# Mutating a minibinder against a Bacteroidota response regulator

The target is a response regulator from Bacteroidota.

Target sequence: MKEILLIEDDYLDVESVKRALKKLNVDHRLHVAHNGVDGLAILTGNAGVPKVLPDIILLDINMPKMNGVEFLGIIKSYYSLKKIKTFVITTSAEEYDKQAMENLGVHGYILKPLDFKSDSSKDDLKLLNELLS

Starting minibinder sequence: SRRERERRIDRIFRRIRRILIRIFQIFLREAEKSGDEELQQPIIELFIAALNFLDEMRERLRQ

Predicted structure:
Amino acid sequence: MKEILLIEDDYLDVESVKRALKKLNVDHRLHVAHNGVDGLAILTGNAGVPKVLPDIILLDINMPKMNGVEFLGIIKSYYSLKKIKTFVITTSAEEYDKQAMENLGVHGYILKPLDFKSDSSKDDLKLLNELLS
Amino acid sequence: SRRERERRIDRIFRRIRRILIRIFQIFLREAEKSGDEELQQPIIELFIAALNFLDEMRERLRQ
Repeated sequence: MKEILLIEDDYLDVESVKRALKKLNVDHRLHVAHNGVDGLAILTGNAGVPKVLPDIILLDINMPKMNGVEFLGIIKSYYSLKKIKTFVITTSAEEYDKQAMENLGVHGYILKPLDFKSDSSKDDLKLLNELLS
Repeated sequence: SRRERERRIDRIFRRIRRILIRIFQIFLREAEKSGDEELQQPIIELFIAALNFLDEMRERLRQ
């Protein structure tokens, strides 16, 4: 059983990820937060929600309240969270600075929409697939 | 206009939020450096509460 935390504000993108994970046919549990603050609450068991320490975080960089860069900065400063494998999901590799994300220690980048049957030579989908399988 | 007021309020709170995030990053890092990793739990608890409070204040002022 793989525990996955998806931090994504757009409900259509959440459904797209759900469908992709179902097609991969791996035993998993998906937790969804719609912003970075709610994601932190889940990761730490605060604000009335049970704590979940996922195997993988899937993070949309463009979110309200707390963007993905701010979120990464916090989890990398927290001893039990900084080692969680985090993948940024994005619509464009050119949208924002891959170097800045690498400096923040993300494990990879994946272009939307996630499609585990596609040729993924242009992003890190293969690495994510290996970790989930 | 209402739209201008909302944009001004959103801009102000975005600045405050960024400052708060920076402050709490420092607290978390200093706790880790000192070897008191257990201190990070109450720090993050306060941080989440503060961010939720800021968002509530922003929404009330935008009305």

Every gain, loss and neutral result below, like every structure, is a computed estimate rather than a measurement.

## Q40->E

Q40, in the binder's second helix, hydrogen bonds to the backbone of target S77 and Y79 and rests against target Y78. The mutation Q40->E is predicted to impair binding severely.

E40 touches target Y78 and Y79, but the hydrogen bonds are gone, and binder Q25 no longer packs against target G73. A likely reason is that glutamine's amide can both donate and accept hydrogen bonds, whereas glutamate's carboxylate can only accept. The starting design remains the incumbent, the best design so far.

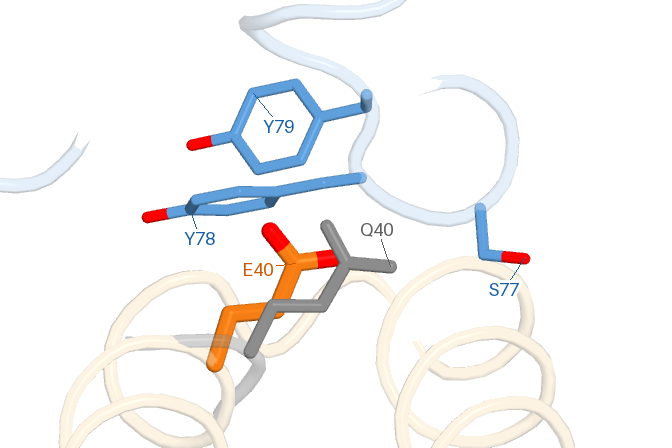
Q40->E beside target S77, Y78 and Y79, with the old side chain gray, the new one orange and target residues blue. Each close-up shows one of several predicted models, with close polar atoms joined by dashes; some don't hold up in repeat predictions, and the text doesn't count them.

## E37->D and Q41->R

Binder E37 lies against target Y79, and binder Q41 hydrogen bonds to target Y78. Combining E37->D with Q41->R gives a large predicted loss.

The variant cannot be placed reliably on the target, so there are no new contacts to interpret. Either the shorter acid or the long, charged arginine could be responsible.

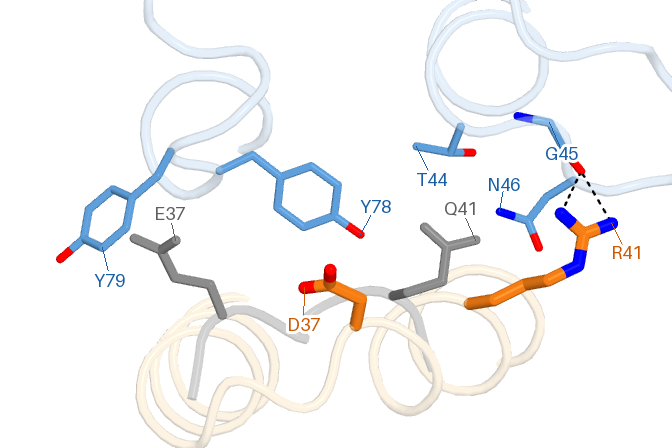
E37->D and Q41->R with target T44, N46, Y78 and Y79.

## I48->H

I48->H replaces a second-helix isoleucine that sits against target L40 and N46. This mutation is expected to hurt badly.

No dependable bound arrangement emerges. A flat, polar histidine ring is probably a poor substitute for a branched hydrocarbon next to the target's leucine.

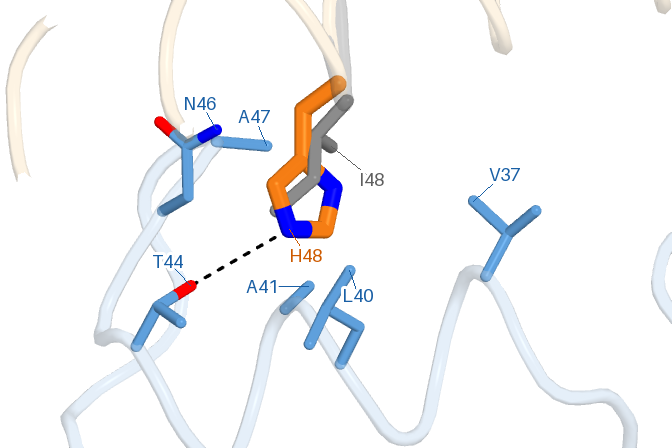
I48->H among target V37, L40, A41 and N46.

## R17->E

In the binder's first helix, R17 lies along target K65 and hydrogen bonds to its backbone. With the charge reversed by R17->E, the variant is predicted to bind more weakly.

E17 still touches target K65, but it loses the hydrogen bond and gains no salt bridge. An acid near a lysine looks attractive, yet the useful partner here seems to be the backbone carbonyl, which needs a donor.

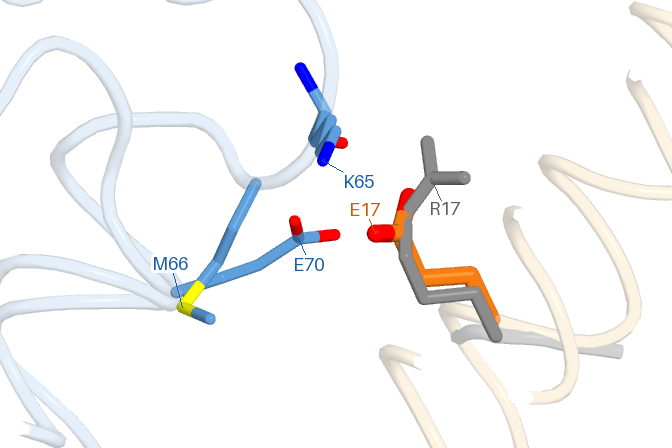
R17->E near target K65, M66 and E70.

## Q40->E and E45->A

This variant pairs Q40->E, at the glutamine that bonds to the backbone of target S77 and Y79, with E45->A, which trims a side chain touching target N46. The result is a predicted loss.

E40 again lacks the backbone bonds, and A45 only grazes target N46. Packing also disappears between binder Q25 and target G73, and between binder E37 and target Y79. The loss is milder than with Q40->E alone, suggesting that the alanine offsets some of the damage.

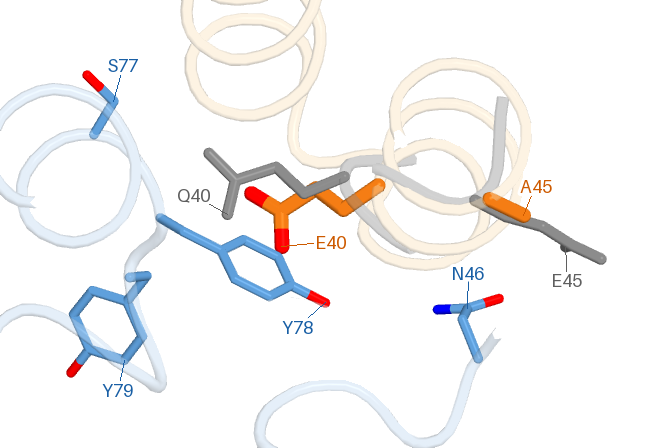
Q40->E and E45->A with target N46, S77, Y78 and Y79.

## E37->R

E37->R reverses the charge of the binder residue resting on target Y79. Predicted binding is essentially unchanged, and the starting design stays the incumbent.

R37 leans on the same tyrosine. The contact probably relies on the methylene groups that both side chains offer, with little regard for the charge at the tip.

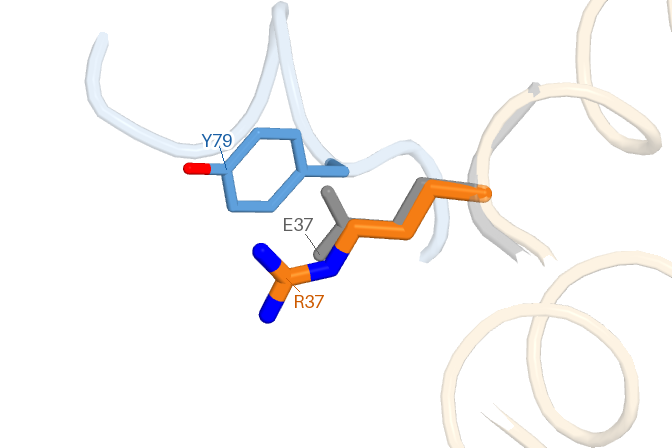
E37->R next to target Y79.

## E32->D and E37->Q

Binder E32, in the first helix, forms a salt bridge with target K82, while binder E37 touches target Y79. Together, E32->D and E37->Q are expected to enhance affinity, and this variant becomes the incumbent.

D32 keeps the salt bridge and Q37 keeps the tyrosine contact, so the contacts do not explain the gain. A shorter acid might give up less freedom on pairing with lysine, but neither mutation can be credited separately.

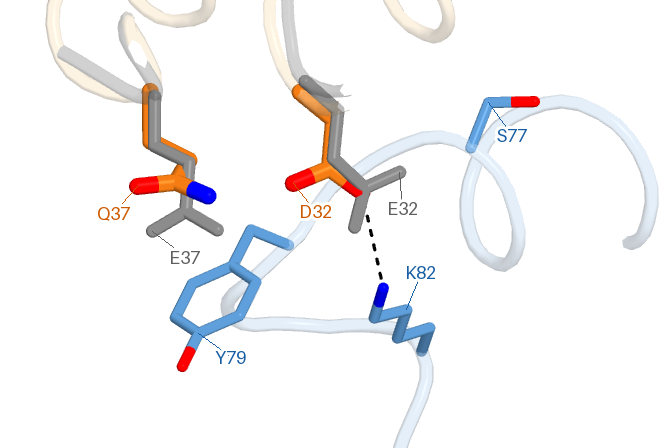
E32->D and E37->Q with target S77, Y79 and K82.

## I21->Q

In the new incumbent, first-helix I21 nestles against target E70 and I74. The polar substitution I21->Q is expected to reduce affinity.

Q21 reaches the same target residues, so the difference presumably lies in the quality of the contact. An amide is costly to strip of water, and the target's isoleucine side chain offers no hydrogen bond in return.

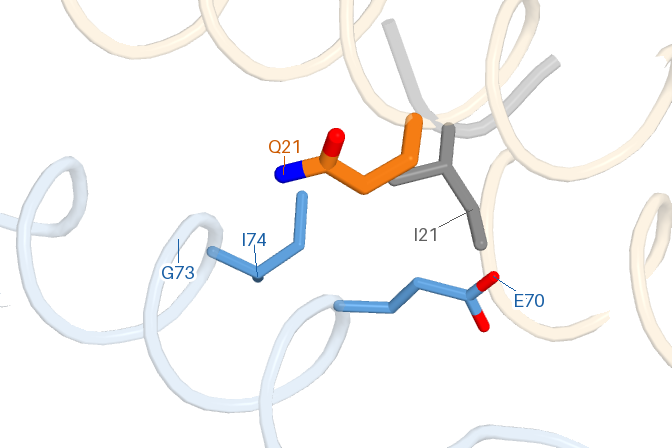
I21->Q facing target E70, G73 and I74.

## I21->H and Q37->I

I21->H puts a ring where the binder meets target E70 and I74, and Q37->I puts a branched side chain where it meets target Y79. The variant is predicted to bind far more weakly.

Its position on the target is uncertain. The glutamine result makes position 21 a reasonable suspect, although a contribution from Q37->I cannot be excluded.

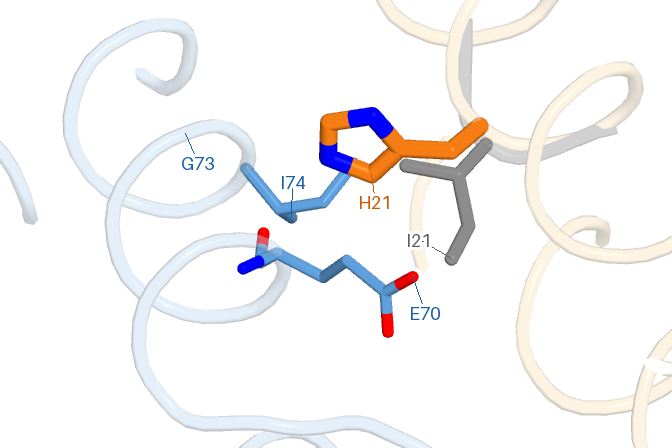
I21->H, with the variant laid onto the incumbent's pose, beside target E70, G73 and I74.

## I21->F

I21->F exchanges the isoleucine facing target E70 and I74 for a larger, aromatic hydrophobe. A large predicted loss follows.

This variant also has no trustworthy docked structure. Hydrophobicity alone is apparently insufficient: taken with the glutamine result, this suggests a site that prefers a side chain both nonpolar and compact.

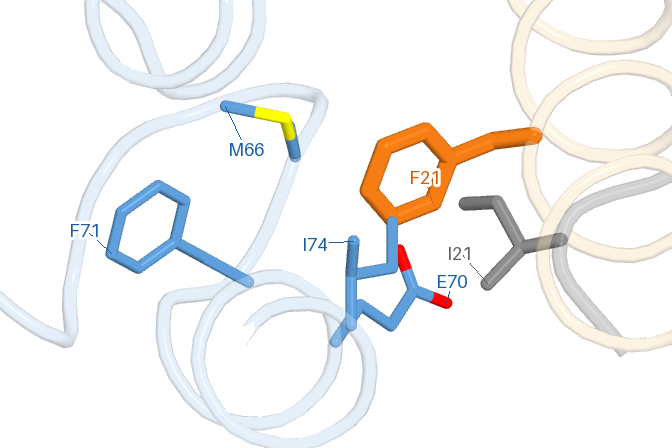
I21->F among target M66, E70, F71 and I74.

## E45->A

E45->A now comes alone, shortening the second-helix glutamate that touches target N46. It is predicted to improve binding and joins D32 and Q37 in the incumbent.

A45 hardly reaches target N46, so added contact is not the explanation. Alanine may stabilize the helix, or spare the binder the cost of partly burying an unpaired charge. The result agrees with its apparent benefit alongside Q40->E, and shows how one mutation can mask another.

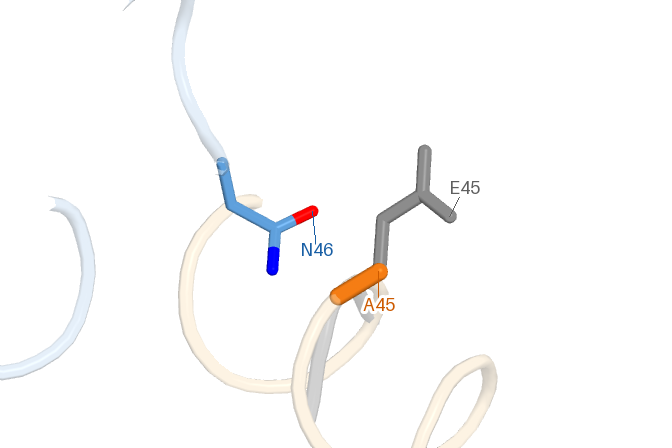
E45->A beside target N46.

## R17->N

Binder R17 both packs along target K65 and bonds to its backbone. With the short, neutral amide of R17->N, the variant is predicted to bind more tightly and takes over as incumbent.

N17 keeps the backbone bond and gives up the packing, while binder D55 now settles against target K65. Asparagine plausibly supplies the donor that glutamate lacks, without placing arginine's positive charge beside a lysine.

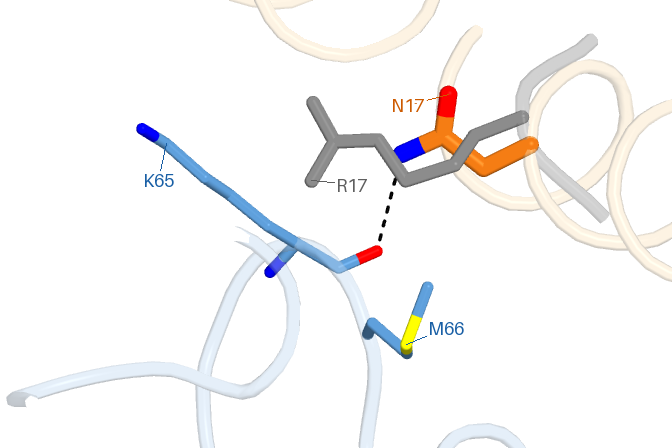
R17->N with target K65 and M66.

## F47->L and L51->M

On the binder's second helix, F47 contacts target L40, M66 and I74, and binder L51 contacts target V37. The combination of F47->L and L51->M is expected to help, and both are carried forward.

L47 touches only target I74, while M51 spans target V37 and M66. The contact with the target's methionine thus passes from one binder position to the next along the helix face. The pair may fit this hydrophobic patch more comfortably, though their separate effects are unknown.

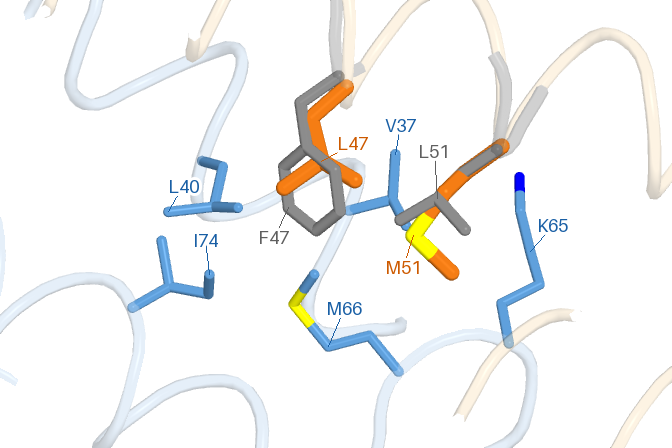
F47->L and L51->M with target V37, L40, M66 and I74.

## L28->E

First-helix L28 sits among target I74, S77 and Y78. Introducing a charge with L28->E is expected to reduce affinity sharply.

E28 gains a hydrogen bond to target S77 and still touches target Y78, but leaves target I74. Binder Q25 also loses its hold on target G73, and binder D32 its salt bridge with target K82. A carboxylate in this largely nonpolar spot seems to unsettle the neighboring helical turns, which the new bond cannot make up for.

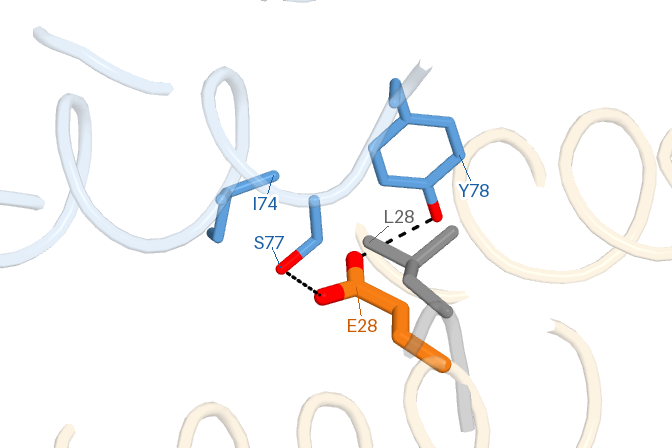
L28->E among target I74, S77 and Y78.

## M51->F

M51->F places a rigid ring where the binder's methionine lies across target V37 and M66. The mutation is predicted to impair binding.

F51 keeps those partners and adds target K65. Binder Q41 gains a bond to the backbone of target T44, and binder L47 reaches target M66. However, binder I21 loses target M66, binder L28 loses target Y78, and the salt bridge from binder D55 to target K65 breaks. The ring probably shifts the interface, trading valuable contacts for poorer ones.

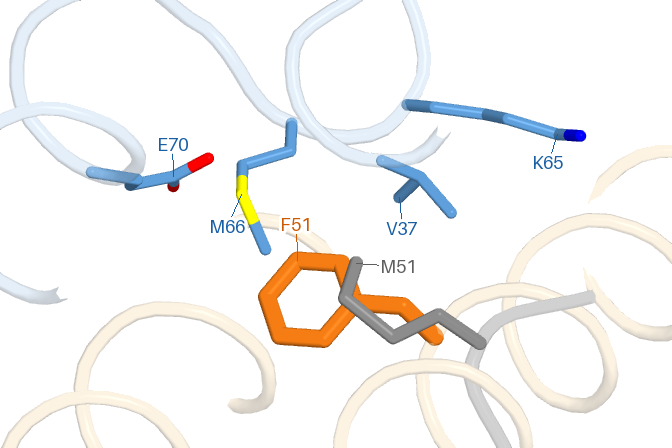
M51->F near target V37, K65, M66 and E70.

## Q37->M

Binder Q37 rests on target Y79, and Q37->M makes it nonpolar. The predicted effect is neutral, so the incumbent keeps glutamine.

M37 makes the same contact. As with arginine earlier, this position appears to accept flexible side chains of quite different chemistry.

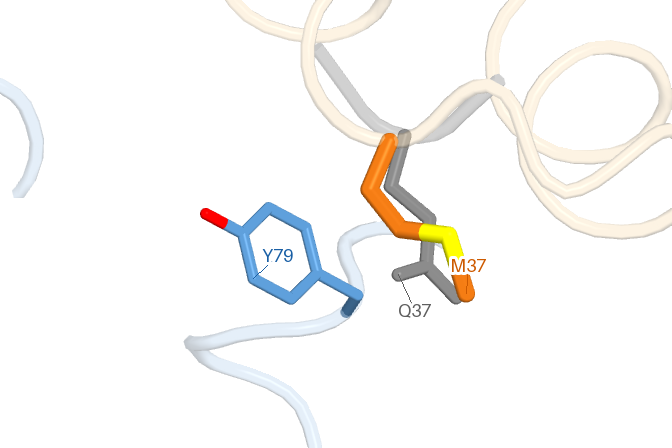
Q37->M next to target Y79.

## Q37->W and D55->V

Q37->W enlarges the binder residue on target Y79, while D55->V replaces the second-helix acid that touches and pairs with target K65. These mutations are expected to hurt.

W37 and V55 each stay in contact with the same partner, but valine cannot form the salt bridge. Given the tolerance seen at position 37, the missing charge pair is the likelier cause, although tryptophan is not tested alone.

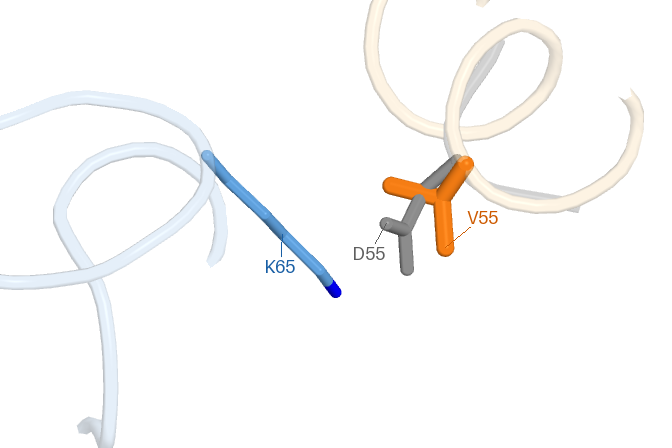
D55->V beside target K65.

## N17->H and Q25->R

Binder N17 bonds to the backbone of target K65, and binder Q25 both touches target G73 and bonds to its backbone. Making N17->H and Q25->R together produces a large predicted loss.

The backbone bonds survive, and R25 even adds contact with target I74, so the contacts leave this result unexplained. Extra bulk or charge may carry a cost that cannot be assigned to either position.

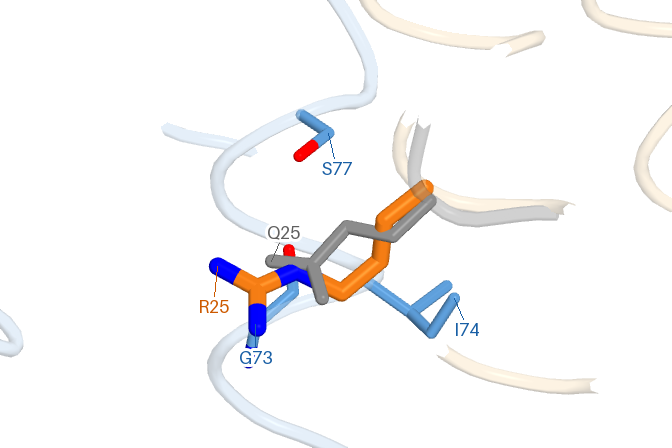
Q25->R with target G73, I74 and S77.

## R22->A

R22, in the binder's first helix, makes no lasting contact with the target. R22->A is predicted to leave binding about the same and is not adopted.

A22 is likewise out of contact, which probably explains why the side chain matters so little.

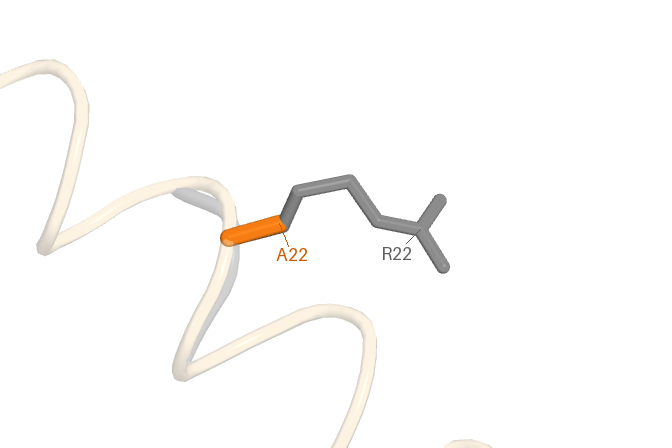
R22->A, with no target residue close enough to be drawn.

## The final design

The best design overall is the last incumbent, carrying R17->N, E32->D, E37->Q, E45->A, F47->L and L51->M. It is predicted to bind far more tightly than the starting design, and its interface is modelled with confidence. In that model, binder R14 forms the salt bridge to target E70 that binder R18 makes at the start, and binder N52 hydrogen bonds to target K65.

Final sequence: SRRERERRIDRIFRRINRILIRIFQIFLREADKSGDQELQQPIIALLIAAMNFLDEMRERLRQ

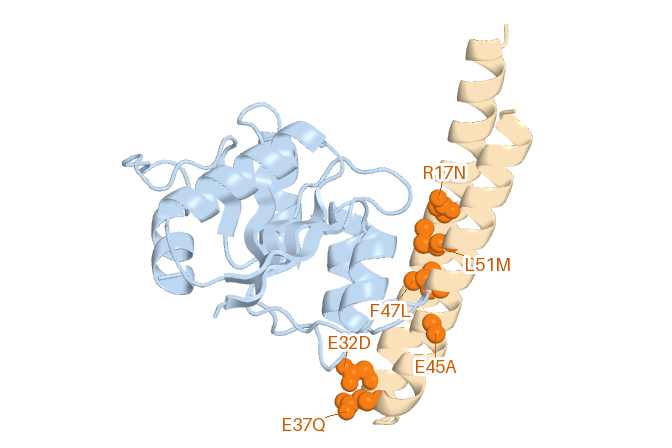
The final complex, with the target pale blue, the binder pale orange and side chains that differ from the start as orange spheres.

## What this target wants from a binder

The predictions favor an aliphatic core, with binder I21, L28, I44, L47, I48 and M51 covering the surface formed by target V37, L40, M66, I74 and Y78. They disfavor polar or charged replacements at binder positions 21, 28 and 48, and phenylalanine at 21 or 51.

Around that core, they favor neutral amides that bond to the target's backbone: binder N17 to target K65, binder Q25 to target G73, and binder Q40 to target S77 and Y79. Glutamate is best avoided at binder positions 17 and 40. Acids fit where they pair with lysine side chains, as binder D32 does with target K82 and binder D55 with target K65, while a binder arginine complements target E70.

At the edges, the predictions prefer alanine to glutamate at binder position 45, and they allow a range of flexible side chains at binder position 37.